# Nanobody substitutions against a Streptomyces HNH protein

The target was an HNH endonuclease signature motif containing protein from Streptomyces.

Target sequence: MILARRARKRVEIGISLREDLWALGQPQPRCYLCGFLFGPQARDKFLRESTARPPVSKLVDFTRPRGQLPAQLCIEVDHVIPVAEGGQTIIDNLRLACGWCNSTKNRYTNIYDATPWSGGIFQHPALGPVTRPQPLWVLRTVATRRRCEHPDGCSSKIEDSELFAGPRNPKGALTPVNLAVYCETHDPWHLDRWIGPKRLAASSTA

Starting nanobody, numbered sequentially along the chain: EVQLVESGGGVVQPGGSLRLSCVASRIILSKYAMAWYRQTPGNQRDWLATIASTDVTKYADSVKGRFTVSRDNAKNTVYLQMNSLRPEDTALYYCRDFSYDYWGQGTLVTVSS

Backbone model:
């Protein structure tokens, strides 16, 4: 099994399986890694009713800037047990993921990619200088905890809500020890989370 | 033209059971994902259960453990077995085909106390 990971083979997911996955995701299919609610253009493209990608977003989460690229808003099919580890291409082993989560998961499969991410110091208009968290930390925190962790209690979970990584301590660094998971209502940053994608690009160091 | 016809609705006391049927013409139901929805007056249709083309099933939390979706390929029919019925289950019940996005006409279920 370990030796089988040397060569990965991309598996094509046919329309019948896509239709099944969409139908099983009812009432509102979401990314299984973050709860992102897929839009109608992403649905139509996924079900091969259109070739158009969703347009780029006017505002993005500065910690998870899904929507800077159209592919990040698209629906991908993910193997829970990877094919390289013997995972089968059957419904029980397949989930819908947003392009941002899928790309982030695939980009950070090597432990040496765990070196600190540096998109530079982002000058947030309300929060001041912020070192953006490593994308893998955002992905893993949300995907493993799967529910809102607000201290007053909350029933929001990944199956019915989009979830966000945010600070436990607002003054602490955005490292894994200081990350917790929040629904939109309990997000400590609220509207400050959402910024224009050009502002993220402009604040990055070359 | 594809047609989906629901049947099996009726009046039942709380705690009772009903089995709904969805019969298709001009499509082979075993090739497609099918789902059951219900609708109360003035509200949108609520998803209840899905059966994939592979017979994998999924249920809404409100009906899990009480409702079972199944199919009989020989009769080209999808069923919804409803047990432990409650007054809030009173609704018009629809089946849906996701491949062609067709709906049936609905069958009425009334659970009266």

Every structure here, and every gain, loss or lack of change, was computed rather than measured.

## CDR2 and CDR3

The first candidate combined T54G with F98Y and was far less likely to bind than the starting design, by the model. In CDR2, T54 had only grazed target D20 and I91, while F98 in CDR3 had rested against target A23 and Q26. No reliable pose emerged. Glycine may have loosened the loop, or tyrosine's hydroxyl may have fitted poorly.

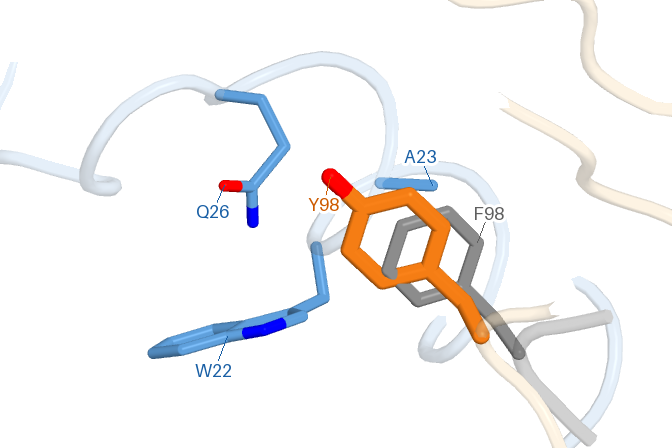
F98Y beside target W22, A23 and Q26, with the old side chain gray, the new one orange and target residues blue. Throughout, dashed lines are the polar contacts of just the one model drawn; only those that persist from model to model count as bonds in the text.

S53Y with S99Y also made predicted binding much less likely. S53 in CDR2 had hydrogen-bonded to target D20 through both side chain and backbone, and S99 in CDR3 to target E19. The model could not place the variant confidently. Tyrosine keeps a hydroxyl but holds it much farther out, so either ring could have disrupted these short links.

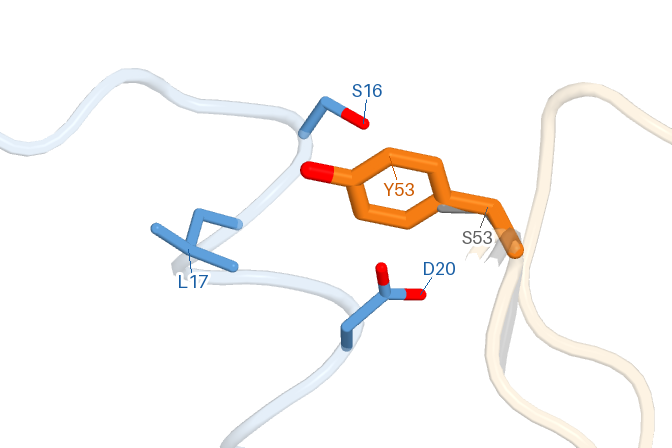
S53Y laid onto the earlier design's pose, with target S16, L17 and D20.

## CDR1 and the neighbouring CDR2 loop

With S30K, the model rated the nanobody more likely to bind. The CDR1 serine had made no lasting contact, whereas lysine formed a salt bridge with target E19. Its length and positive charge probably suited this acidic stretch of helix. This candidate became the parent, the design on which further substitutions were made.

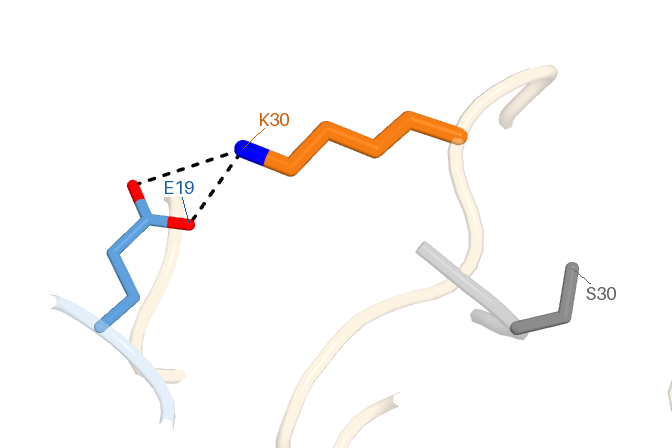
S30K and target E19, with the old binder laid onto the new pose.

Adding Y32T in CDR1 and D55G in CDR2 raised the modelled likelihood of binding again, and both were carried forward. Neither position touched the target consistently before or after, so the contacts did not explain the gain.

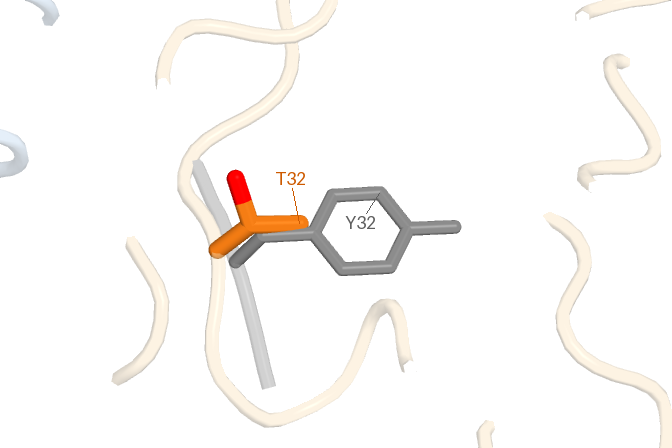
Y32T, with no target residue close enough to be drawn.

## CDR2 at target L24 and I91

A candidate carrying T54F and K58I was much less likely to bind than the parent, by the model. T54 had been lying against target I91, and K58 against target L24, whose backbone it also hydrogen-bonded. No dependable pose remained. Isoleucine cannot make that side-chain bond, although the bulk of F54 could equally have been responsible.

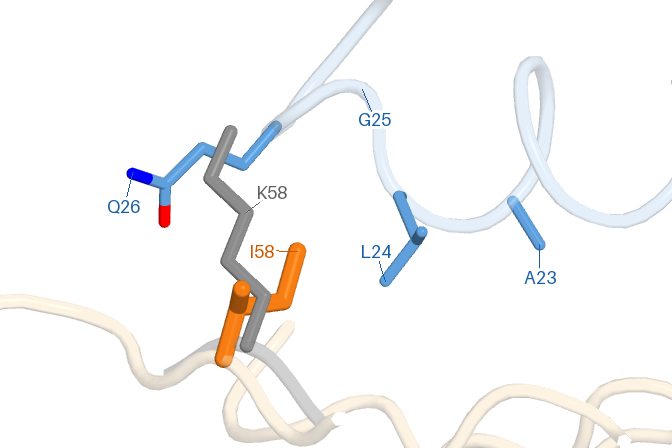
K58I near target A23, L24, G25 and Q26.

Pairing T54F with V56I likewise cut the predicted chance of binding sharply. I56 still packed against target L24 and I91, as valine had, but F54 gave up threonine's contact with I91 and merely brushed target S16 and D20. That suggested the ring fitted badly, though T54F was never tried alone.

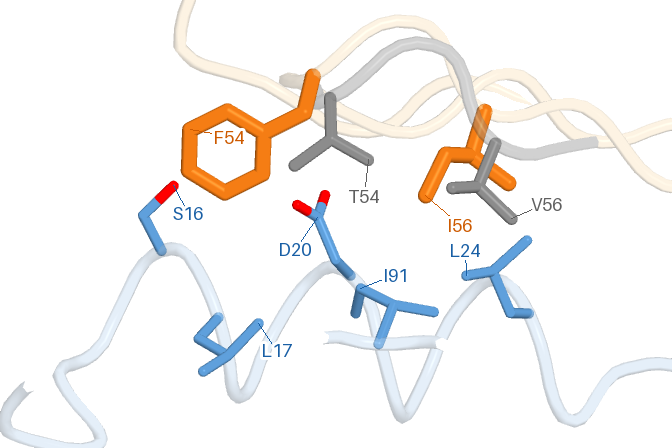
V56I and T54F with target S16, L17, D20, L24 and I91.

## Binder position 98 and the helix face

For A33S with F98I, the model found binding far less likely. A33 in CDR1 had sat just within reach of target E19, D20 and A23, and the parent's F98 lay against target W22, A23 and Q26. The variant had no trustworthy pose. Branched isoleucine may have been a poor replacement for a flat ring, but serine's added polarity could also have mattered.

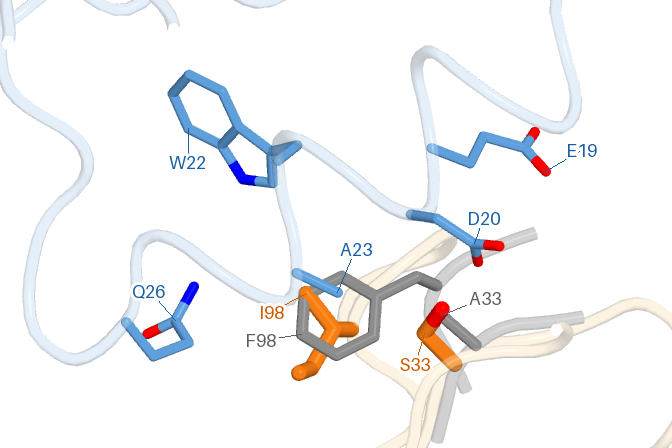
F98I and A33S with target E19, D20, W22, A23 and Q26.

T57W plus F98W came out far less likely to bind in the prediction. T57 in CDR2 had made only glancing contact with target L24, and the model could not settle on a pose with both tryptophans. Position 98 stayed aromatic, so excess bulk at either site was a plausible cause.

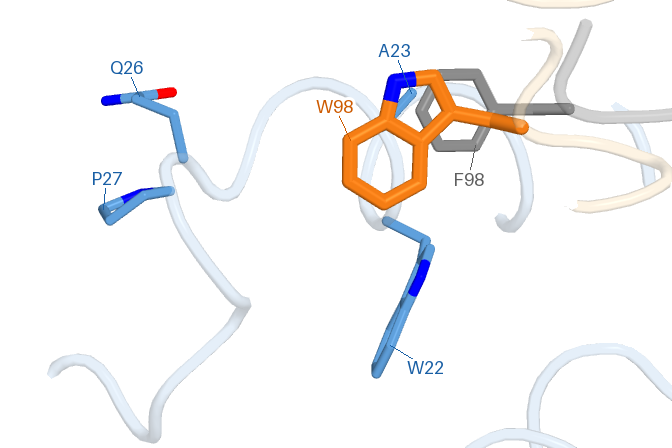
F98W beside target W22, A23, Q26 and P27.

The computed likelihood of binding also fell steeply with K58T and F98H, which gave no convincing pose. Threonine was probably too short to reproduce lysine's bond to the target L24 backbone. Histidine offered the target's W22 and A23 a smaller, more polar ring, and the two effects could not be separated.

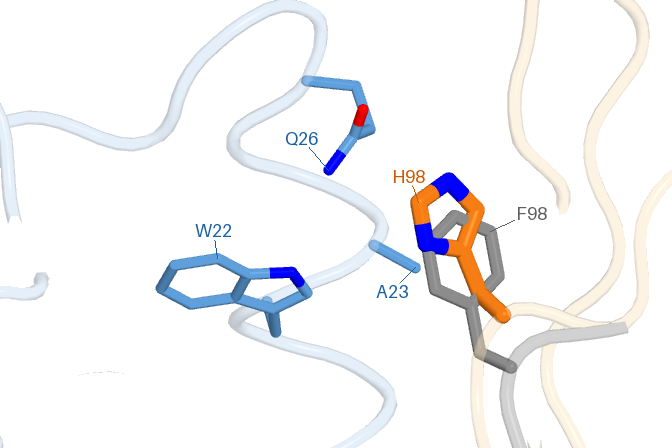
F98H laid onto the earlier design's pose, with target W22, A23 and Q26.

T57P with F98M left the nanobody much less likely to bind, according to the model. P57 still skimmed target L24, and M98 kept contact with target A23 and Q26 but not W22. Elsewhere, framework Y37 lost its hydrogen bond to target Q26, and binder V56 came away from L24. Either proline's backbone constraint or the missing ring may have shifted the wider interface.

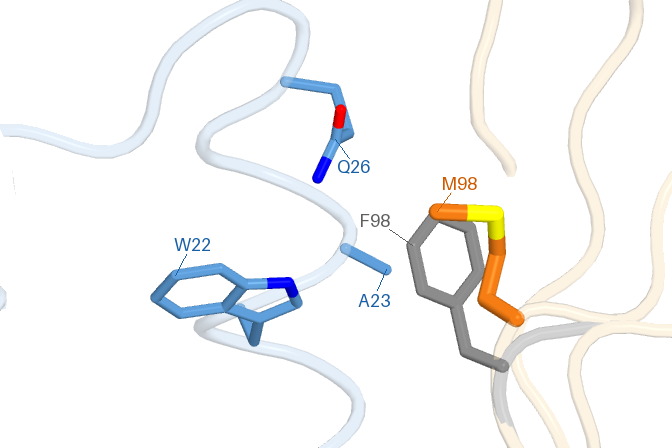
F98M with target W22, A23 and Q26.

## Contacts along the target helix and at R43

On its own, T50Y made the design less likely to bind, by the model. This CDR2 threonine had hydrogen-bonded to the backbone of target A23 and nestled against A23 and L24. The tyrosine variant adopted a different pose, with Y50 against target L191, suggesting that the original site had no room for the ring.

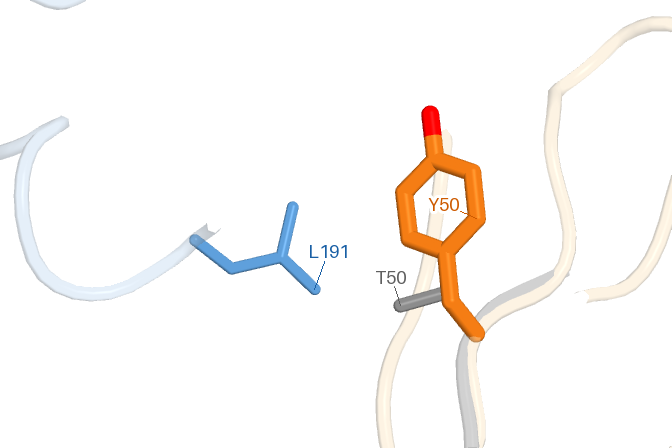
T50Y and target L191, with the old binder laid onto the new pose.

Predicted binding became far less likely with F98S and D101E, both in CDR3. Serine could hardly cover the surface that F98 had occupied, while glutamate preserved the charge of D101, which had only lightly touched target R43. Losing the ring seemed the likelier cause, but no reliable pose was available to support that.

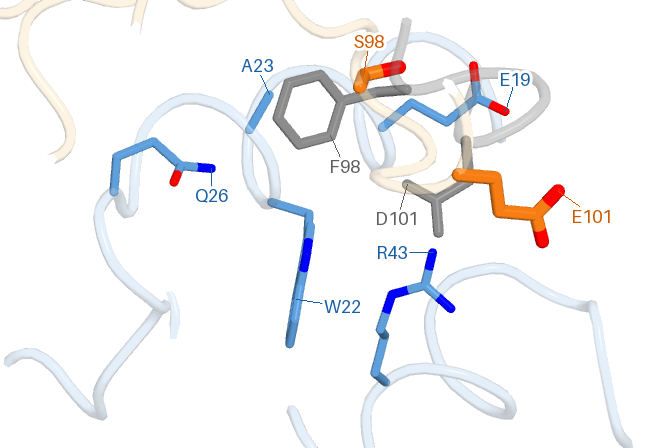
F98S and D101E with target E19, W22, A23, Q26 and R43.

S53N alone was enough to make binding much less likely in the model. In the parent, S53 hydrogen-bonded to target S16 and D20, and its backbone also bonded to D20. Asparagine is polar too, yet it yielded no credible pose. Together with the earlier S53Y candidate, this pointed to a tight site suited to serine's short reach.

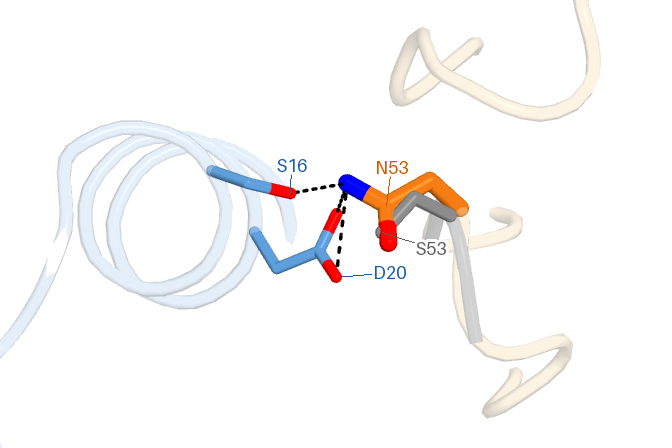
S53N beside target S16 and D20.

The model judged A52M with R96P far less likely to bind. A52 in CDR2 had been tucked against target D20 and L24, while R96 in CDR3 sat near the like-charged target R43. The variant could not be placed with confidence. Any relief of repulsion may have been outweighed by methionine crowding the helix or proline distorting the base of CDR3.

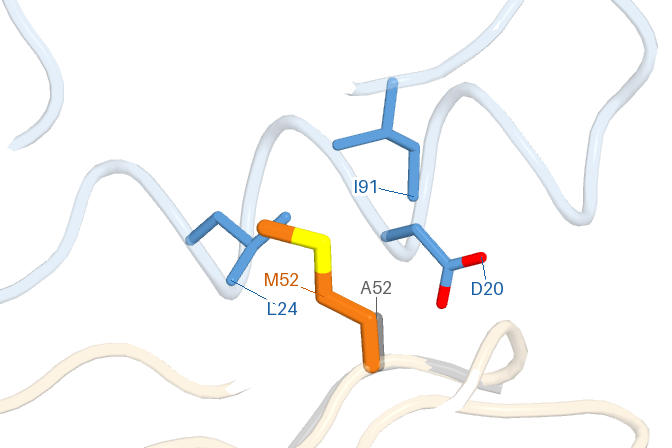
A52M laid onto the earlier design's pose, with target D20, L24 and I91.

## CDR1 and CDR3 at target S16 and E19

K31G together with S99H was more likely to bind than the parent, by the model, and both were kept. K31 in CDR1 had scarcely reached target S16, whereas G31 hydrogen-bonded to it through the backbone. H99 retained serine's hydrogen bond to target E19 and also packed against that residue. Glycine may have let the loop approach more closely while histidine added contact surface, but neither was tested alone.

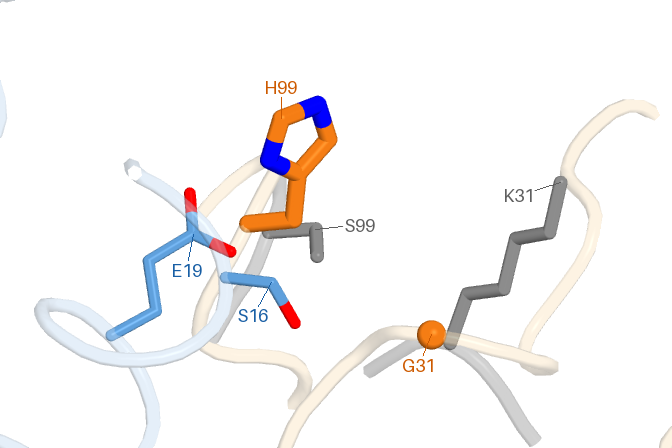
S99H and K31G with target S16 and E19.

## The whole interface

That candidate was the best overall, with a confident modelled interface and a far higher predicted likelihood of binding than the starting nanobody. It carried S30K, K31G, Y32T, D55G and S99H.

Final sequence: EVQLVESGGGVVQPGGSLRLSCVASRIILKGTAMAWYRQTPGNQRDWLATIASTGVTKYADSVKGRFTVSRDNAKNTVYLQMNSLRPEDTALYYCRDFHYDYWGQGTLVTVSS

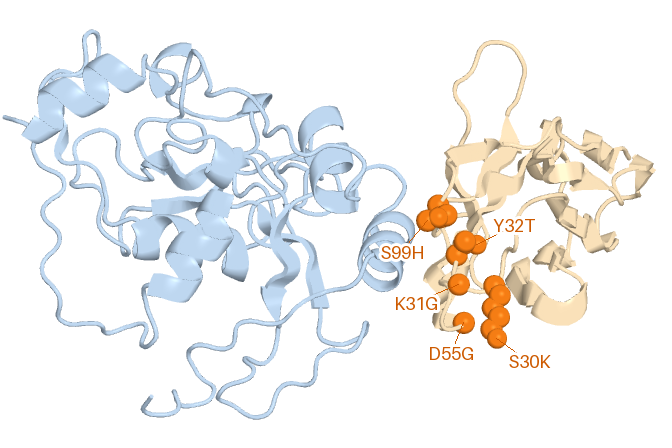
The final complex, with the target pale blue, the binder pale orange and side chains that differ from the start as orange spheres.

The predictions favored a close fit along the target helix from S16 to L24. On the binder, that meant small residues in CDR2: T50 bonding to the target A23 backbone, A52 against D20 and L24, and S53 bonding to S16 and D20. Binder T54 and V56 supplied compact packing against target I91, with V56 also touching L24, and the long donor K58 reached the L24 backbone.

Phenylalanine appeared best suited to binder position 98, against target W22, A23 and Q26, although every replacement came with a second substitution. Framework Y37 and W47, never varied, provided a hydrogen bond to target Q26 and packing on Q26 and P27, respectively.

Around target S16 and E19, the model favored polar partners, namely the G31 backbone and the H99 ring. K30 helped when introduced, though its salt bridge was not among the final contacts. Binder D101 ended in a salt bridge with target R43, while R96 remained close to that like charge.

The clearest things to avoid, by these predictions, were larger side chains at binder positions 50 and 53. With less certainty, they also argued against bulk at 52 and 54, proline at 57 or 96, and replacing K58 or F98.